The target, a SnoaL-like domain-containing protein from the Bacteroidota/Chlorobiota group, has this sequence: MSAFSLAEQAASQQLAAYNERDIEAFLLCYVDDIELCDLISGEVFCKGIFEMRAIYGAMFNRCPDLHCKLVKRIICGNIAIDEEHVSGQVPGKITHATAIYEVNDAGLIKKAWFVRGT

The starting design, a 73-residue minibinder, has this one: MLEDLKEFLERLASLMASSPGFKAAIQERYALFKDIVDRMEAGEELSEEDKELGEELLEELVMEVVNQYGPQS

Predicted starting complex, target first:
């Protein structure tokens, strides 16, 4: 049986946890040495579960209306690319963004890149 | 915990070097937080007031990372 790719499963699982603002379920989707990068600059702005928990935990606690709408998804082998509309992070604003997830053989996200549209 | 905080400080320093706007937004809080972490590394037993300040600064610095890099899902 050809099931959904591990990349699609990982992207879907972390998105569901994000939209529930469930920090523990969210972190379980990532490797311990995760790196989150700004796509344009190449800067790593978050590394490891400590920083992940601090950053997403604070955002989940501070933004009770946080919601990420998946617009489109592209699956390219072990990579998932999500076009997103994020509401509830900044009052009155919807952020148009793209997230790129690289997923390992265990189905965990090992690295991600983000870009925001203007 | 201490190693995690030191790594986070290094992350903030790198981000500040690459973004003048981000540096301007956080440099004073970064300096205060770094002082607290340096004192912890040196073995100082922090007062409860300084522990609370450190936690507050950490949360504020984290939120500036969120504001600047806006982690999407």
């Amino acid at each position: 049986m050809s099931a959904f790719s591990l990349a699609e499963q990982a992207a879907s699982q972390q998105l569901a946890a994000y939209n529930e603002r469930d920090i523990e379920a969210f972190l379980l989707c990532y490797v311990d040495d995760i790196e989150l990068c700004d796509l344009i600059s190449g800067e790593v702005f978050c590394k490891g579960i400590f920083e992940m928990r601090a950053i997403y935990g604070a955002m989940f606690n501070r933004c009770p209306d946080l919601h990420c709408k998946l617009v489109k998804r592209i699956i390219c082998g072990n990579i998932a690319i999500d076009e997103e509309h994020v509401s509830g992070q900044v009052p009155g604003k919807i952020t148009h963004a793209t997230a790129i997830y690289e997923v390992n053989d265990a189905g965990l996200i090992k690295k991600a890149w983000f870009v925001r549209g203007t | 915990m201490l190693e995690d905080l030191k790594e986070f400080l290094e992350r903030l320093a790198s981000l500040m070097a690459s973004s003048p706007g981000f540096k301007a937004a956080i440099q004073e809080r970064y300096a205060l937080f770094k002082d607290i972490v340096d004192r912890m590394e040196a073995g100082e037993e922090l007062s409860e007031e300084d522990k609370e300040l450190g936690e507050e600064l950490l949360e504020e610095l984290v939120m500036e990372v969120v504001n600047q890099y806006g982690p999407q899902s």

The site spans the target's helices and strands. The binder's first helix lies along target Glu43 to Lys47 and against Phe50 and Glu51. Its third helix crosses target Ala54, Ile55, Ala58 and Arg62, and its C-terminal tail reaches in among target Tyr18, Tyr56, Val86, Ala97 and Phe114. Every structure and binding effect here is computed, so however plausible, it remains a prediction and has not been measured.

Each mutant carries one swap in the binder and is compared with the best design so far, initially the starting design.

For the Glu59Tyr mutant, the predicted strength of binding shrinks. Glu59, in the third helix, forms a salt bridge with target Arg62, whereas tyrosine only grazes target Ala58. An uncharged ring seems a poor exchange for a charge pair, and glutamate stays.

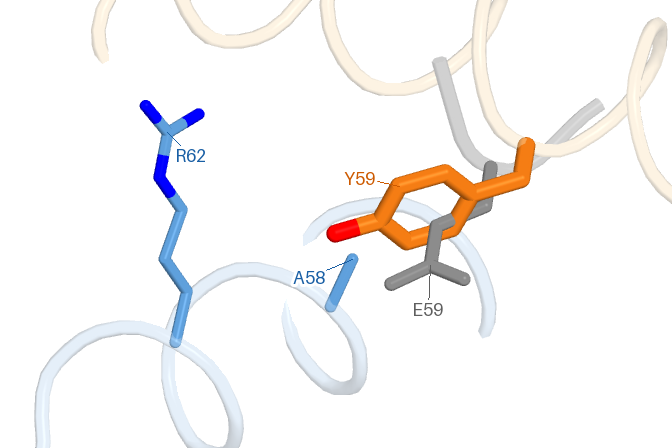
Glu59Tyr beside target Ala58 and Arg62, with the old side chain in gray, the new one in orange and target residues in blue. The close-ups each come from a single predicted structure, whose polar contacts are dashed; some don't hold up in repeat predictions, and the text doesn't count them.

With Leu5Phe, the predicted outcome is essentially no change in affinity. This first-helix position rests on target Phe50 as either leucine or phenylalanine, and binder Ser73 gains a hydrogen bond to target Gln14. Either hydrophobic side chain apparently covers the ring well enough. Leucine is retained.

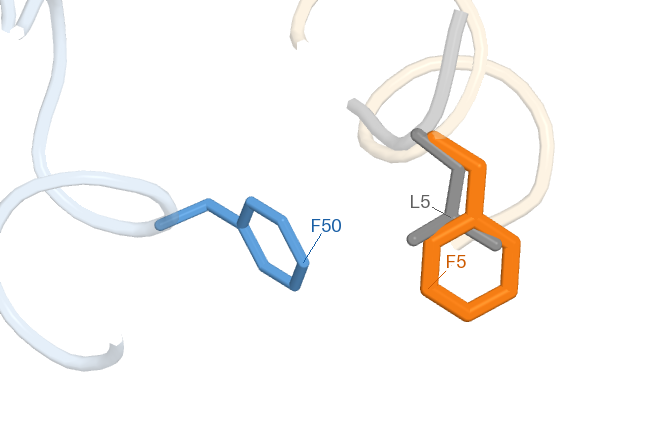
Leu5Phe with target Phe50.

Modeled next is Leu32Gln, which appears to leave binding unaffected. The position is in the second helix and has no lasting contact with the target before or after, which probably explains the tolerance. Binder Ser73 loses its side-chain hydrogen bond to target Tyr101, without evident cost. The swap is not kept.

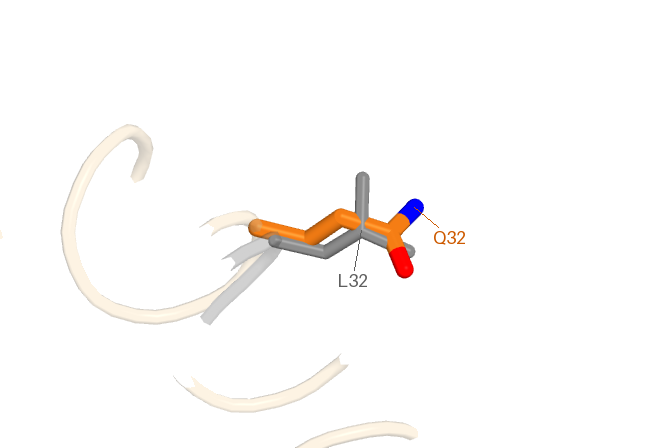
Leu32Gln, with no target residue near enough to draw.

Glu56Gln leaves the binder's computed hold on the target about as it was. Although this residue belongs to the third helix, neither version makes steady contact with the target, so removing the charge breaks no pairing across the interface. Glutamate remains.

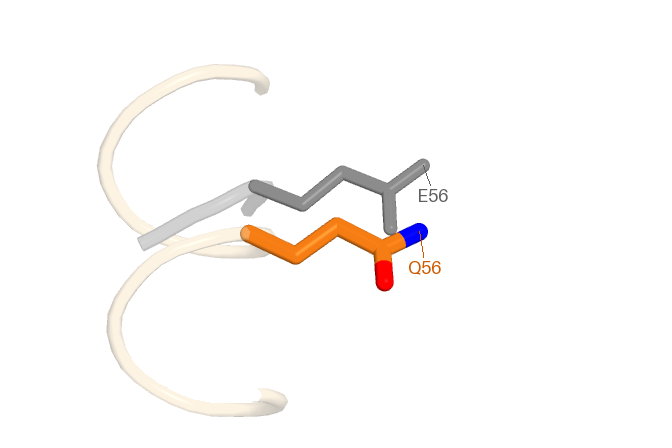
Glu56Gln, with no target residue within drawing range.

The Gln72Phe mutant is predicted to bind more tightly than the best design so far. In the tail, glutamine lies against target Val86, Ala97 and Phe114, with a backbone hydrogen bond to target Tyr56. Phenylalanine settles among target Phe45, Ile55, Tyr56, Met59 and Phe114, and its backbone bonds to target Tyr18.

Binder Ser73 picks up a backbone bond to target Tyr56, while those from binder Asn67 to target Arg116 and from Ser73 to target Glu84 and Tyr101 disappear. Burying a nonpolar side chain in these largely hydrophobic surroundings plausibly outweighs the losses. Phe72 is carried forward.

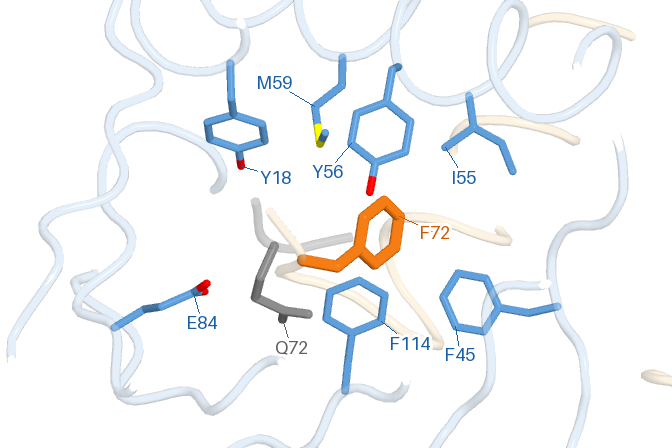
Gln72Phe among target Tyr18, Phe45, Ile55, Tyr56, Met59, Glu84 and Phe114.

With Arg11Tyr installed, the design is expected to be a far inferior binder. Arg11, in the first helix, lies across target Phe45, Lys47 and Glu51 and forms a salt bridge with Glu51. Tyrosine hydrogen-bonds to the backbone of target Phe45 and touches Glu51 and Ile55, but cannot pair charges. Binder Asp4 and Leu5 also come off target Phe50, and binder Phe8 off Glu51. The salt bridge may be an anchor for this helix, and arginine stays.

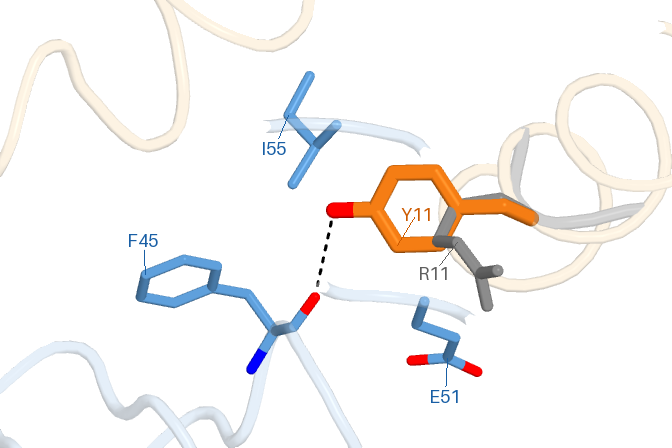
Arg11Tyr with target Phe45, Glu51 and Ile55, the old binder laid onto the new pose.

For the Asp4Ser mutant, computed binding strength falls sharply. Asp4 sits against target Phe50 near the start of the first helix. With serine, the complex has no reliably predicted arrangement, so there are no new contacts to compare. The one known contact does not explain so large an effect. Aspartate is kept.

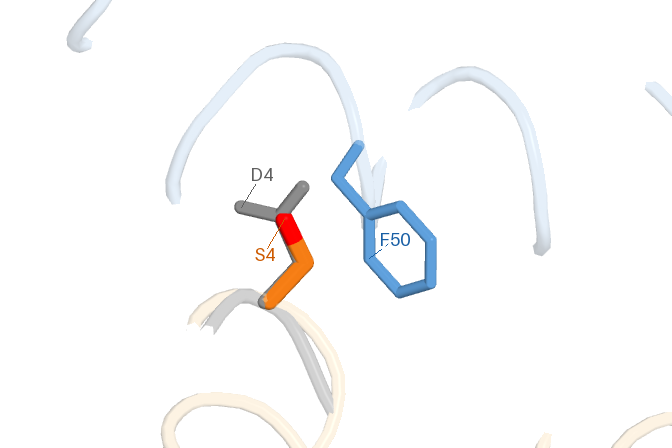
Asp4Ser near target Phe50, the mutant laid onto the earlier design's pose.

Arg11Val brings a large predicted loss of affinity. Valine touches the same target residues as arginine, Phe45, Lys47 and Glu51, but forms no salt bridge. Smaller shifts occur along the third helix and tail. Keeping the same neighbors is apparently not enough without the positive charge, and the swap is dropped.

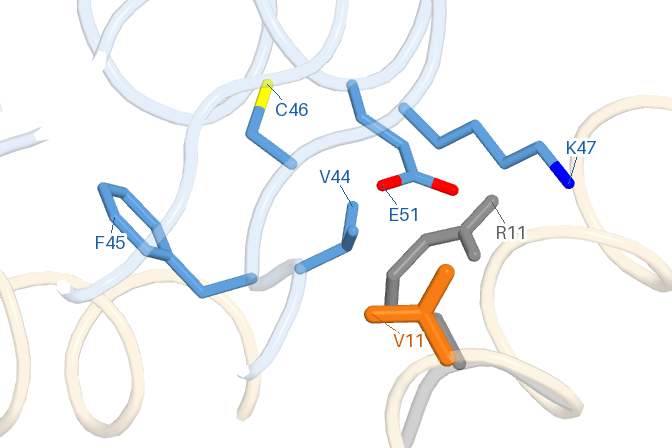
Arg11Val with target Val44, Phe45, Cys46, Lys47 and Glu51.

When Tyr69Leu is modeled, it appears to impair binding. Tyr69, at the end of the third helix, contacts target Asp38 and Phe45, hydrogen-bonds to target Glu43 and makes a backbone bond to target Arg116. Leucine keeps only the Phe45 contact, and binder Ser18 also parts from Glu43. This patch mixes an aromatic ring with acids, so it probably suits a ring bearing a hydroxyl. Tyrosine stays.

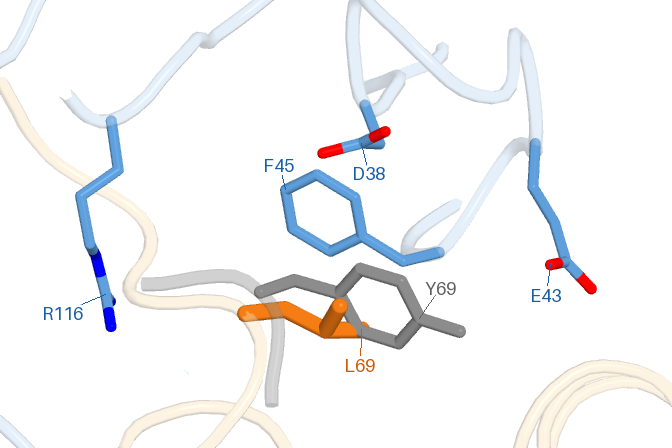
Tyr69Leu with target Asp38, Glu43, Phe45 and Arg116.

Arg11Gln leaves the predicted hold much looser than that of the best design so far. Glutamine reaches target Lys47 and Glu51 and hydrogen-bonds to the backbone of target Val44, but loses the Phe45 contact and the salt bridge. A neutral polar group seems no substitute for the charge, so arginine remains.

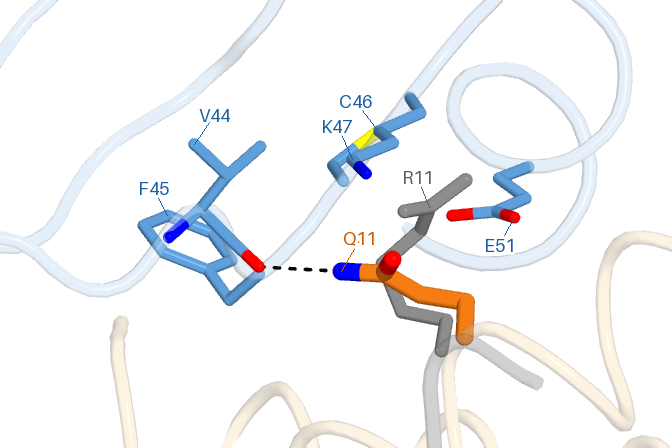
Arg11Gln beside target Val44, Phe45, Cys46, Lys47 and Glu51.

The Phe72Leu mutant is predicted to bind more loosely. Leucine gives up the ring's packing against target Phe45, Ile55, Tyr56 and Met59 and sits where glutamine did, by target Val86, Ala97 and Phe114. Its backbone bond moves from target Tyr18 to Tyr56, and binder Tyr69 loses its hydrogen bond to target Glu43. In this design, the smaller side chain may support the tail less well. Phenylalanine is retained.

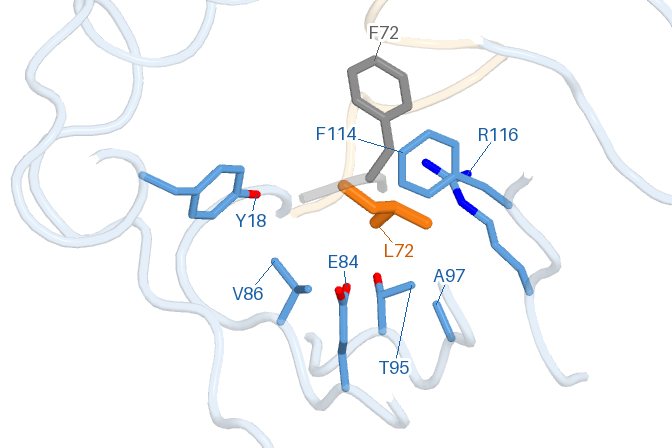
Phe72Leu among target Tyr18, Glu84, Val86, Thr95, Ala97, Phe114 and Arg116.

With Val62Ser installed, the design is expected to be a superior binder. Valine, in the third helix, rests on target Ala54 and Ile55. Serine keeps both contacts and adds a hydrogen bond to the backbone of Ala54. Binder Glu59 now also lies against target Ala58 and Arg62, while a few contacts lapse, including binder Val65 with target Phe45. The small hydroxyl side chain may let the helices fit more closely while supplying a polar link. Ser62 joins Phe72 in the best design so far.

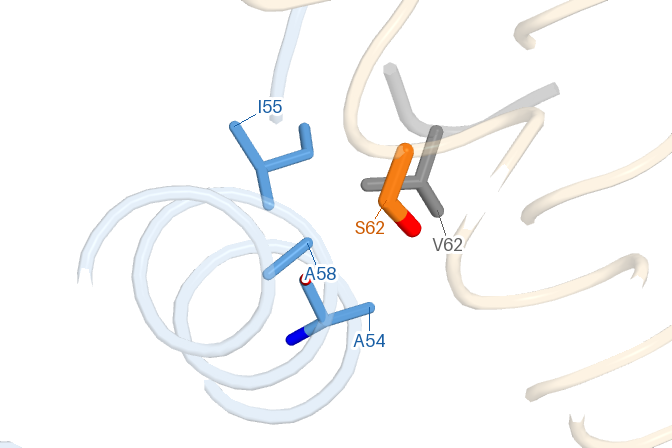
Val62Ser with target Ala54, Ile55 and Ala58.

For the Glu59Asp mutant, the predicted strength of binding persists. The shorter aspartate loses glutamate's packing against target Ala58 and Arg62 but preserves the salt bridge to Arg62. Set beside the tyrosine result, this suggests that charge matters more here than length. Glutamate stays.

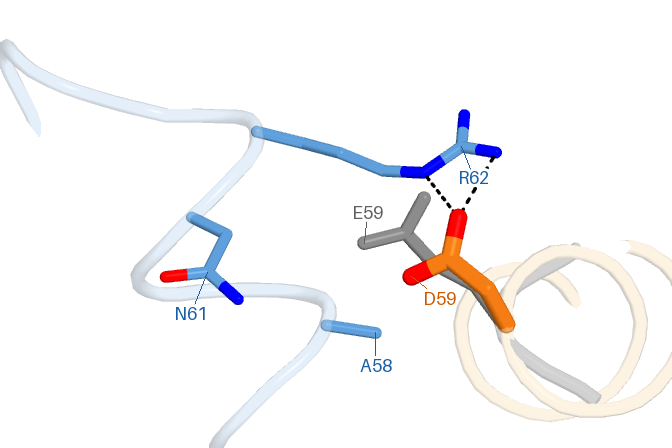
Glu59Asp with target Ala58, Asn61 and Arg62.

Phe72Leu, now made alongside Ser62, gives no clear change in predicted affinity. In this background phenylalanine lies against target Ala97, Phe114 and Arg116, while leucine contacts target Phe45 and Tyr56. Both make a backbone bond to Tyr56. Binder Asn67 loses its bonds to target Gln89 and Arg116, and binder Ser73 its bond to target Tyr30.

The contacts do not explain why leucine is tolerated now, but a swap's effect can depend on the rest of the design. Phenylalanine remains.

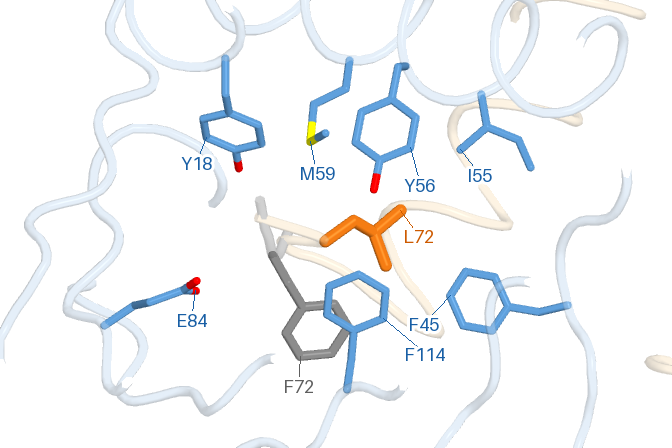
Phe72Leu in the Ser62 design, with target Tyr18, Phe45, Ile55, Tyr56, Met59, Glu84 and Phe114.

Phe72Met, as modeled, appears to leave binding unaffected. Methionine reproduces the ring's contacts with target Ala97, Phe114 and Arg116 and the backbone bond to target Tyr56. With Ser62 present, a sizable nonpolar side chain seems sufficient, aromatic or not. The swap is not adopted.

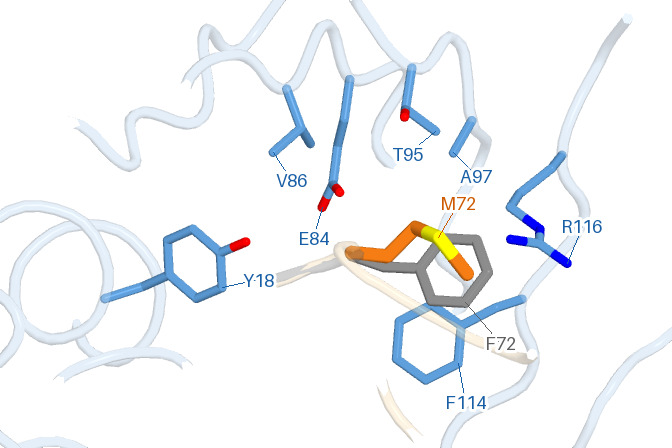
Phe72Met among target Tyr18, Glu84, Val86, Thr95, Ala97, Phe114 and Arg116.

Arg11Phe loosens the computed hold on the target greatly. Arginine here contacts target Phe45 and pairs with Glu51. The ring spreads over target Val44, Phe45, Cys46 and Glu51, yet the salt bridge is gone, and binder Leu15 leaves Phe45. Broader packing apparently cannot replace the charge pair, and arginine stays.

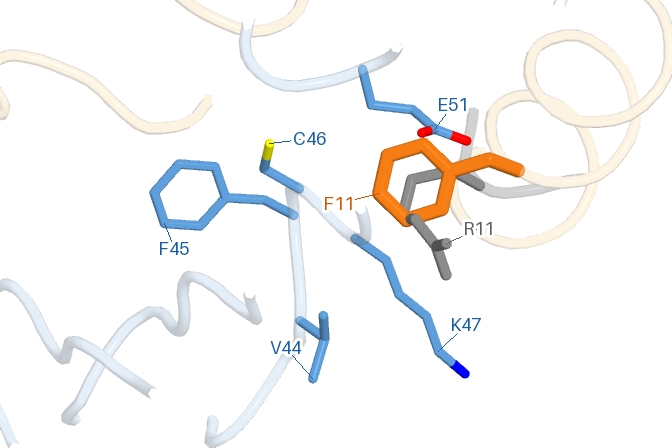
Arg11Phe against target Val44, Phe45, Cys46, Lys47 and Glu51.

The Asp4Glu mutant is predicted to be on par with the best design so far. Glutamate rests on target Phe50 just as aspartate does. Compared with serine, this hints that an acidic side chain, or one of sufficient size, is needed, though no charged partner is evident. Aspartate is retained.

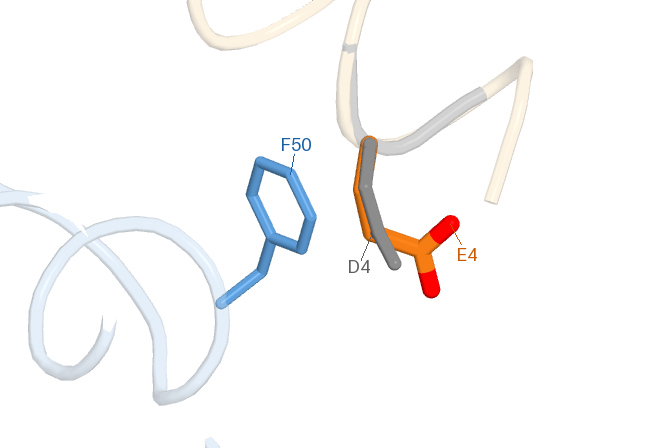
Asp4Glu with target Phe50.

The best design overall carries Gln72Phe and Val62Ser. It has a confidently modeled interface and is predicted to bind far better than the starting design.

Its sequence is: MLEDLKEFLERLASLMASSPGFKAAIQERYALFKDIVDRMEAGEELSEEDKELGEELLEELSMEVVNQYGPFS

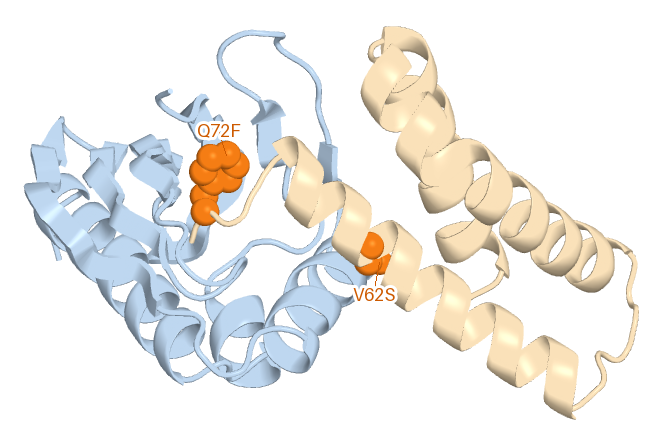
The whole final complex, with the target in pale blue, the binder in pale orange and the side chains that differ from the start as orange spheres.

Against this target, the predictions favor a binder with two salt bridges: arginine at position 11 facing target Glu51, and either acid at position 59 facing target Arg62. They favor a small hydrogen-bonding serine at binder position 62, against target Ala54, and tyrosine at 69, spanning target Asp38, Glu43 and Phe45. Binder position 72 calls for a sizable hydrophobic side chain. Phenylalanine serves in both backgrounds, and methionine or leucine matches it when Ser62 is present.

Beside target Phe50, the predictions accept either acid at binder position 4 and leucine or phenylalanine at 5, while binder positions 32 and 56 tolerate glutamine. They argue against serine at 4, leucine at 69, tyrosine at 59 and uncharged replacements for Arg11, all of which, among those tried, carry a large predicted cost at that last position.